Student: The target is a DUF397 domain-containing protein from Streptomyces: MNPVGCDGYEEHPLLHTRVRDTASRGEGELTAVTHELRGDGRSVRIAHIRPASGIEWTTSADNIRAAFEDPGAPTHRTA

The starting antibody Fv, numbered sequentially along each chain, is: VH: QITLKESGPTLVKPTQTLTLTCTFSGFSLSTSYIGVSWIRQPPGKALEWLASIAGRRPNVYNPSLKSRLTVTKDTSKNQVVLTMTNMDPVDTATYYCARTDPGRFDYWGQGTLVTVSS VL: DIQMTQSPSSLSTSVGDRVTITCRASQDIYSWLAWYQQKPGKAPKLLIYDASYLQSGVASRFSGSGSGTDFTFTISSLQPEDVATYFCQQKDRKSMTFGQGTKLEIK

Backbone model:
């Protein structure tokens, strides 16, 4: 289990590395993994991802995977 | 543009309760991990963290001061309020509020000097 | 109950010199350490977070390294505007604490 500080911040092994979000298929830098309480009392782990554009998005931490650098930028392919 | 500003009394008598308000702009406490923290600095001394508050996490208090501290928020007004009971002359310090981006205080208010004196 | 030991407590050196300041934690704090600059009468300014990551808008002559218990802050080439007090700041599972600071002056 990864350590969690008093601020709910998880010491995730992929912090500050490029990750892929399997839900959105986007890639970016993992800037944080935070532990949050939902309105129903569930604790969830949220990954925060910053792309080259600088506008962060969030996904479940269970959705992130290590990404290798790739000359072709990954994009969604669904139509 | 992210800004924070502390407001409240600059002079408090021993045993009184200090109430300080942090008014901020450029971010919201409705998000899950961004927060506001209170930090103080006695003249010529080290910084001391007091408390932190964020949108979807329990408040966190300095354990040595926890019985004297309460922090609350009003997310619609972009305000956080610090209450500190039973003030003593050793609590004389500049009080800052700062935005908390996990593990760090990335934007600070200018600070307000609070003097505790009879 | 984590103690932070920052050294030296003061330092006087020349423009262009390399400056090194250290912080040691009494327990493993992983990479949960930040470095701040504070000029007289001003609020602290964040320079380095997560031990080694440069805050946006901060000059590249500032750097940090370390993990676990031993951390180093470096100014590669001291500039006149770098005269200030520098603090480390840690977190753990219960609290956040600051080092006592290092006053940096130019000879």

All structures and binding effects here are computed, not measured. What does heavy-chain P102->A do?

Tutor: Predicted affinity falls. In CDR-H3, proline rests against target Y9. Alanine keeps that contact and adds a backbone hydrogen bond to it, so the contacts don't explain the loss.

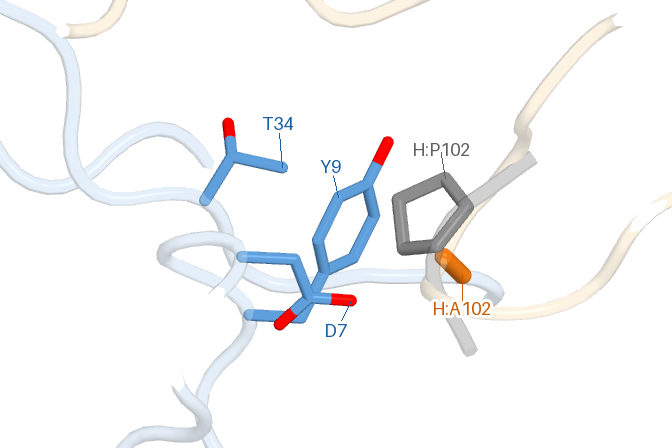
Heavy-chain P102->A near target Y9, with the old side chain gray, the new one orange and target residues blue. Only one of the repeated predictions is pictured each time, with dashes for its possible hydrogen bonds; some don't hold up in repeat predictions, and the text doesn't count them.

Student: What about light-chain Y30->R?

Tutor: The mutant is predicted to bind worse. This CDR-L1 arginine still touches target P3 and E11 and gains a salt bridge to E11. However, light-chain W32 loses its hydrogen bond to E11, and light-chain R93 loses contact with P3, which may outweigh the gain.

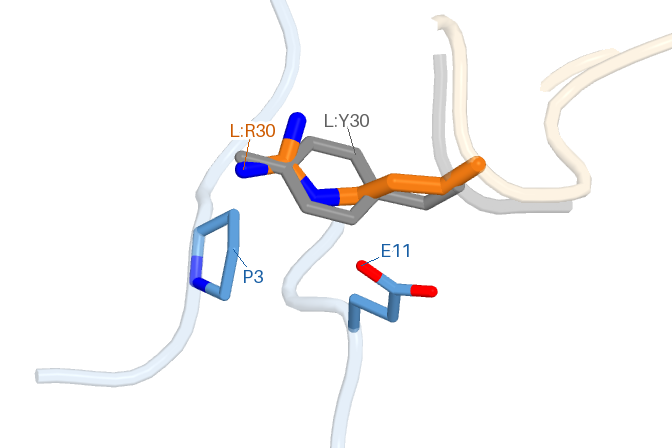
Light-chain Y30->R beside target P3 and E11.

Student: And heavy-chain Y33->K?

Tutor: Predicted affinity rises, making this the running best. The CDR-H1 tyrosine lies against target T34 and H48 and hydrogen-bonds to E56. Lysine touches target A32 and H48, hydrogen-bonds to T31 and forms a salt bridge with E56. That pairing probably outweighs repulsion from nearby target R50.

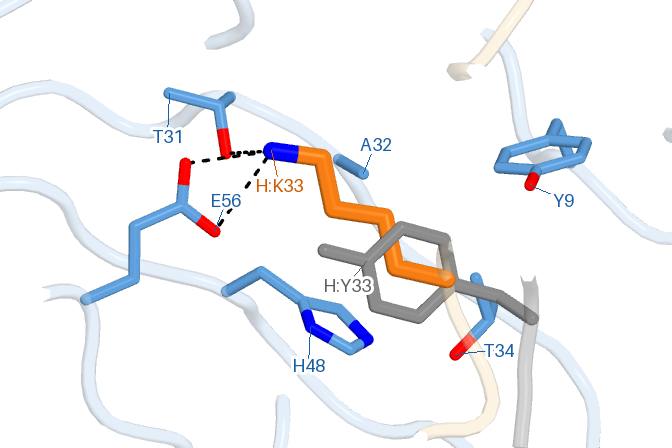
Heavy-chain Y33->K among target T31, A32, T34, H48 and E56.

Student: How does heavy-chain R56->Y fare?

Tutor: It is predicted to be helpful and joins the running best. In CDR-H2, arginine sits near the similarly positive target R38. Tyrosine removes that likely repulsion, keeps the backbone hydrogen bond with target L37 and adds contact with E36.

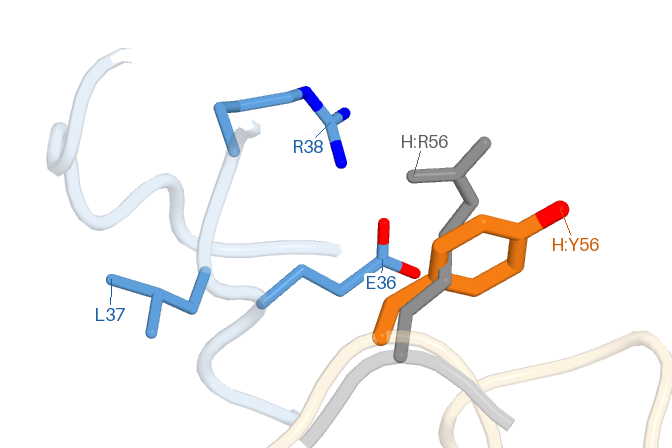
Heavy-chain R56->Y beside target E36, L37 and R38.

Student: What happens with the reversal, heavy-chain K33->Y?

Tutor: Predicted affinity falls sharply. Tyrosine touches target T34 and H48, but the salt bridge to E56 and hydrogen bond to T31 disappear, supporting a role for lysine's charge. Heavy-chain R57 also loses contact with target H35.

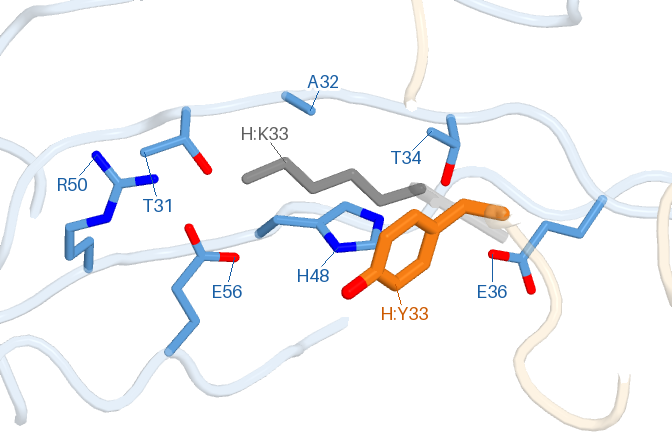
Heavy-chain K33->Y among target T31, T34, H48 and E56.

Student: And light-chain K91->I?

Tutor: This is expected to be a weaker binder. The CDR-L3 lysine lies against target D7 and forms a salt bridge with it. Isoleucine touches target G5 instead, apparently a poor substitute for pairing with the acid.

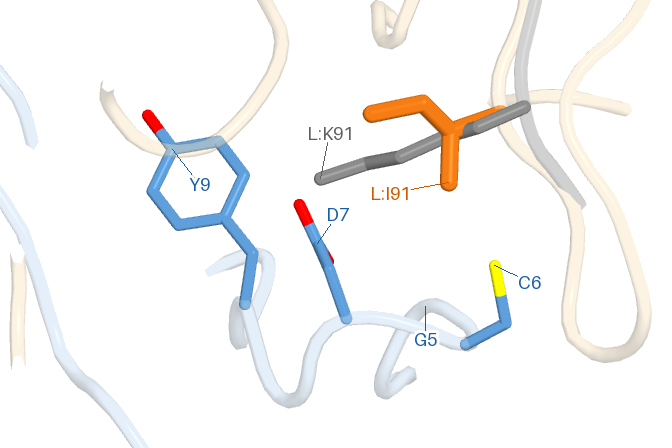
Light-chain K91->I near target G5 and D7.

Student: What does heavy-chain P102->L do?

Tutor: Predicted affinity is lower. Leucine keeps proline's contact with target Y9 and also reaches A32 and T34. The added contacts offer no clear reason for the decline.

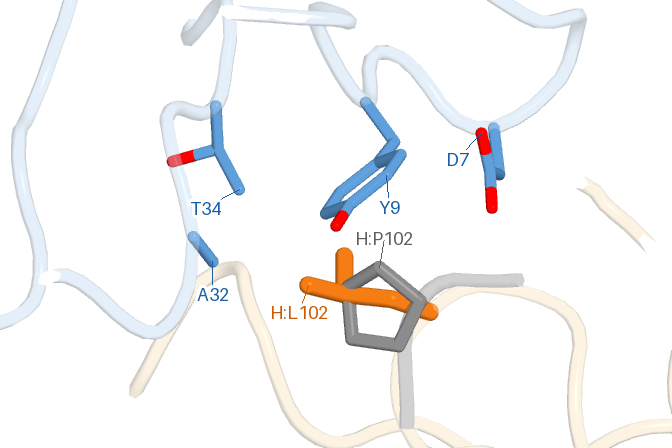
Heavy-chain P102->L near target Y9, A32 and T34.

Student: How about light-chain D92->H?

Tutor: It is predicted to be very harmful. Aspartate's backbone in CDR-L3 hydrogen-bonds to the backbone of target C6, whereas histidine only grazes G5 and C6. Light-chain R93 takes over that bond, and light-chain K91 no longer fits against target D7, suggesting the loop shifts.

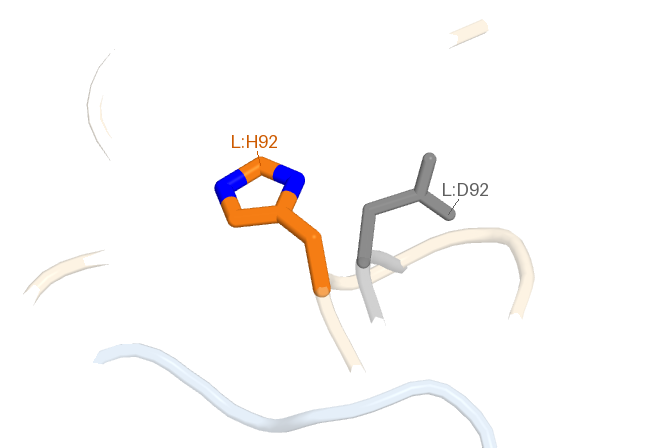
Light-chain D92->H, with no target residues drawn.

Student: And heavy-chain P102->G?

Tutor: This mutant is predicted to bind better and becomes the running best. Glycine trades proline's packing against target Y9 for a backbone hydrogen bond. Heavy-chain D101 now also hydrogen-bonds to Y9, and heavy-chain K33 leans against it. Alanine makes the backbone bond too, so the benefit may come from the room or flexibility glycine gives its neighbours.

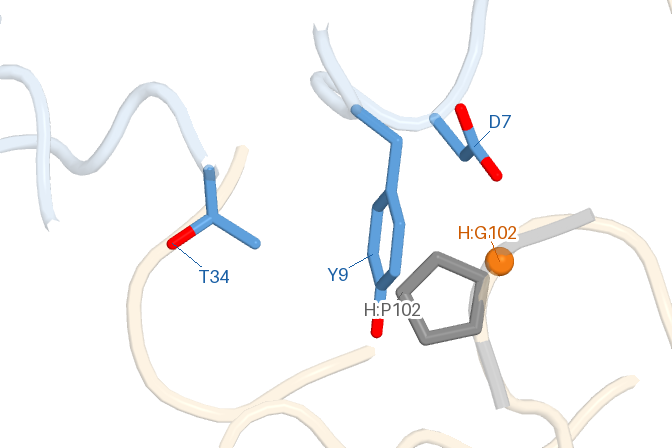
Heavy-chain P102->G near target D7, Y9 and T34.

Student: What follows from heavy-chain G102->R?

Tutor: Predicted affinity is much lower. Arginine keeps the backbone bond to target Y9, touches Y9 and A32, and hydrogen-bonds to the T31 backbone. But heavy-chain K33 loses its packing against Y9 and A32, as heavy-chain R57 does against Y9. The long side chain seems to displace them.

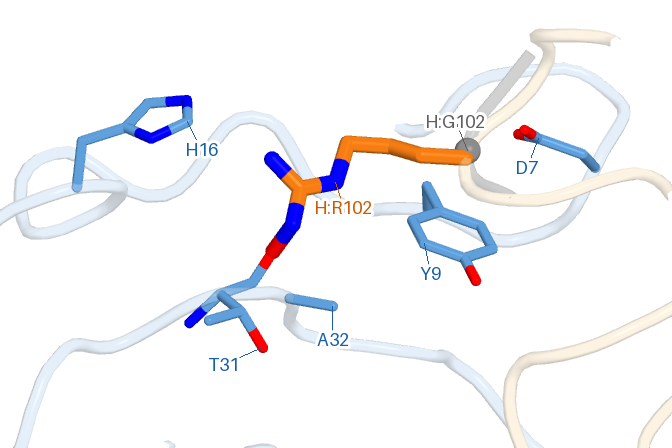
Heavy-chain G102->R among target Y9, T31 and A32.

Student: What about heavy-chain K33->Y in this running best?

Tutor: It is again predicted to bind worse. Tyrosine contacts target Y9, T34 and H48 but lacks lysine's salt bridge to E56 and backbone bond to Y9. Heavy-chain R57 also rearranges, moving its hydrogen bond from the backbone of target D7 to that of H35.

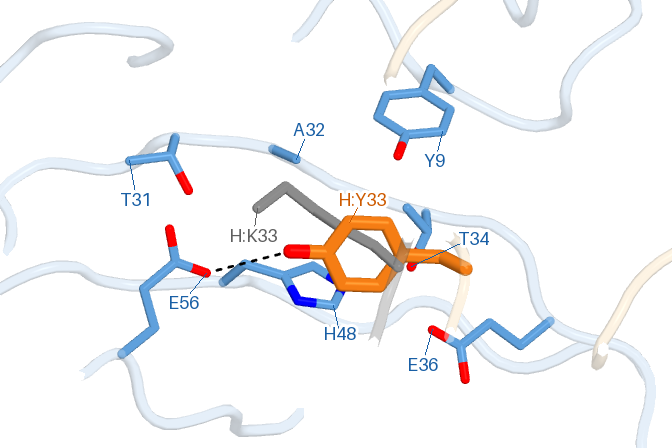
Heavy-chain K33->Y among target Y9, T34, H48 and E56.

Student: And heavy-chain G102->F?

Tutor: Predicted affinity falls steeply. Phenylalanine lies against target Y9 and T34, but glycine's backbone bond is gone, and heavy-chain K33 and R57 both lose their hold on Y9. Bulk here again appears to disrupt neighbouring contacts.

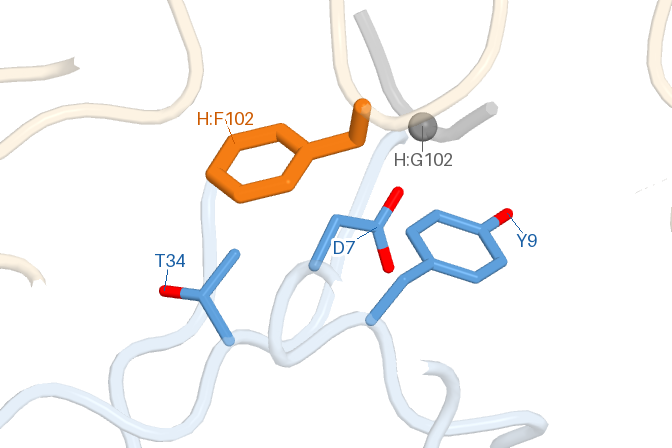
Heavy-chain G102->F near target Y9 and T34.

Student: How does light-chain W32->Y fare?

Tutor: A much weaker binder is expected. This CDR-L1 tryptophan spans target P3, V4, G5 and E11 and hydrogen-bonds to E11. Tyrosine still touches E11 and bonds to the target backbone at Y9 and E11, but leaves P3 through G5. The broader ring's coverage probably matters.

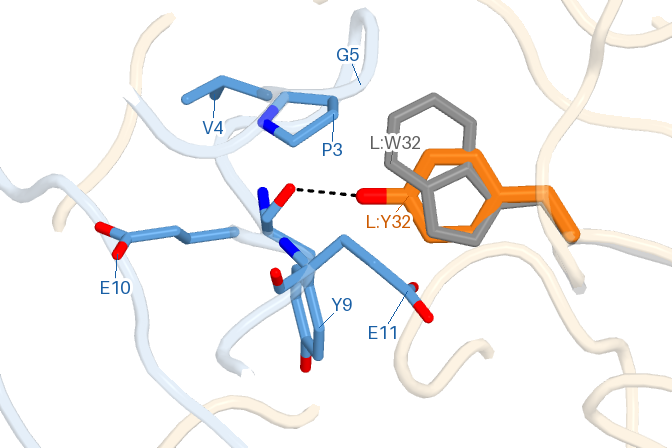
Light-chain W32->Y among target P3, V4, G5, Y9 and E11.

Student: What about light-chain Y53->F?

Tutor: It is predicted to be harmless but no improvement, so the running best stays. Either ring in CDR-L2 rests against target H16, suggesting the hydroxyl is dispensable.

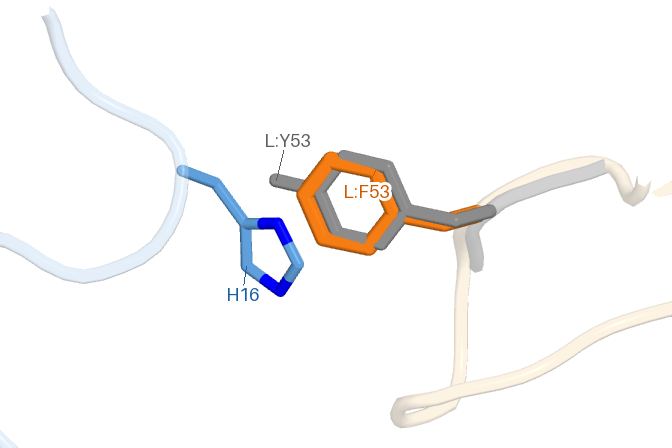
Light-chain Y53->F beside target H16.

Student: And light-chain Y30->W?

Tutor: Predicted affinity is about the same, and tyrosine stays. The larger ring touches the same target residues, P3 and E11, while heavy-chain R57 loses contact with target H35 at no evident net cost.

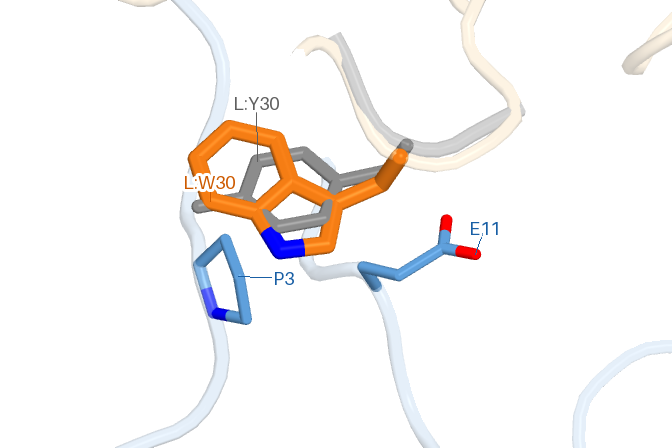
Light-chain Y30->W beside target P3 and E11.

Student: What does heavy-chain Y56->N do?

Tutor: Predicted affinity hardly moves, and the edit is not kept. Like tyrosine, asparagine touches target E36 and makes the backbone bond with L37. The earlier gain here may therefore owe more to removing arginine than to adding a ring.

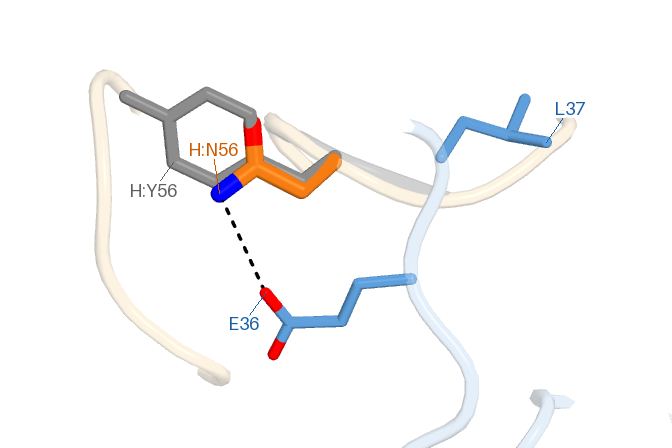
Heavy-chain Y56->N beside target E36 and L37.

Student: And heavy-chain R57->E?

Tutor: The mutant is predicted to bind far worse. This CDR-H2 arginine hydrogen-bonds to the backbone of target D7 and contacts Y9, H35 and E36. Glutamate might be repelled by acidic D7 and E36, but the mutant cannot be placed reliably, so its contacts are unknown.

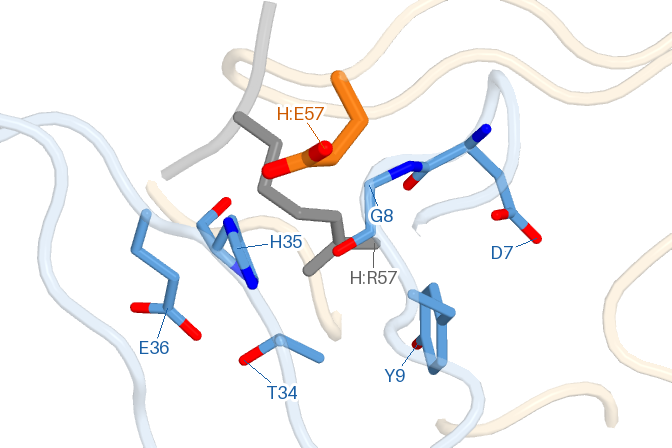
Heavy-chain R57->E with target D7, Y9, H35 and E36.

Student: Which design is best overall?

Tutor: The one carrying heavy-chain Y33->K + R56->Y + P102->G. Its predicted affinity is far higher than the starting design's, and its interface is modelled with confidence.

Its sequence is: VH: QITLKESGPTLVKPTQTLTLTCTFSGFSLSTSKIGVSWIRQPPGKALEWLASIAGYRPNVYNPSLKSRLTVTKDTSKNQVVLTMTNMDPVDTATYYCARTDGGRFDYWGQGTLVTVSS VL: DIQMTQSPSSLSTSVGDRVTITCRASQDIYSWLAWYQQKPGKAPKLLIYDASYLQSGVASRFSGSGSGTDFTFTISSLQPEDVATYFCQQKDRKSMTFGQGTKLEIK

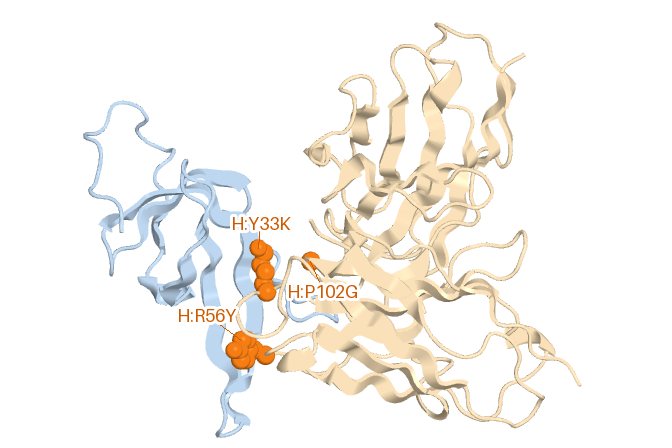
The whole final complex, with the target pale blue, the binder pale orange and side chains that differ from the start as orange spheres.

Student: What does this target want from a binder?

Tutor: The predictions favor positive side chains at particular sites: heavy-chain K33 pairing with target E56, light-chain K91 pairing with target D7, and heavy-chain R57 reaching the D7 backbone. They favor glycine at heavy-chain 102, apparently letting neighbours gather around target Y9, and a neutral residue at heavy-chain 56, near target R38.

In the light chain, they favor the broad W32 ring over target P3 through G5, and D92 with its backbone bond to target C6. Light-chain 30 accepts tyrosine or tryptophan, and light-chain 53 tyrosine or phenylalanine.

They argue against bulk at heavy-chain 102, glutamate at heavy-chain 57, and arginine at heavy-chain 56 or light-chain 30. Even a new salt bridge can come with lower predicted affinity when neighbouring contacts are lost.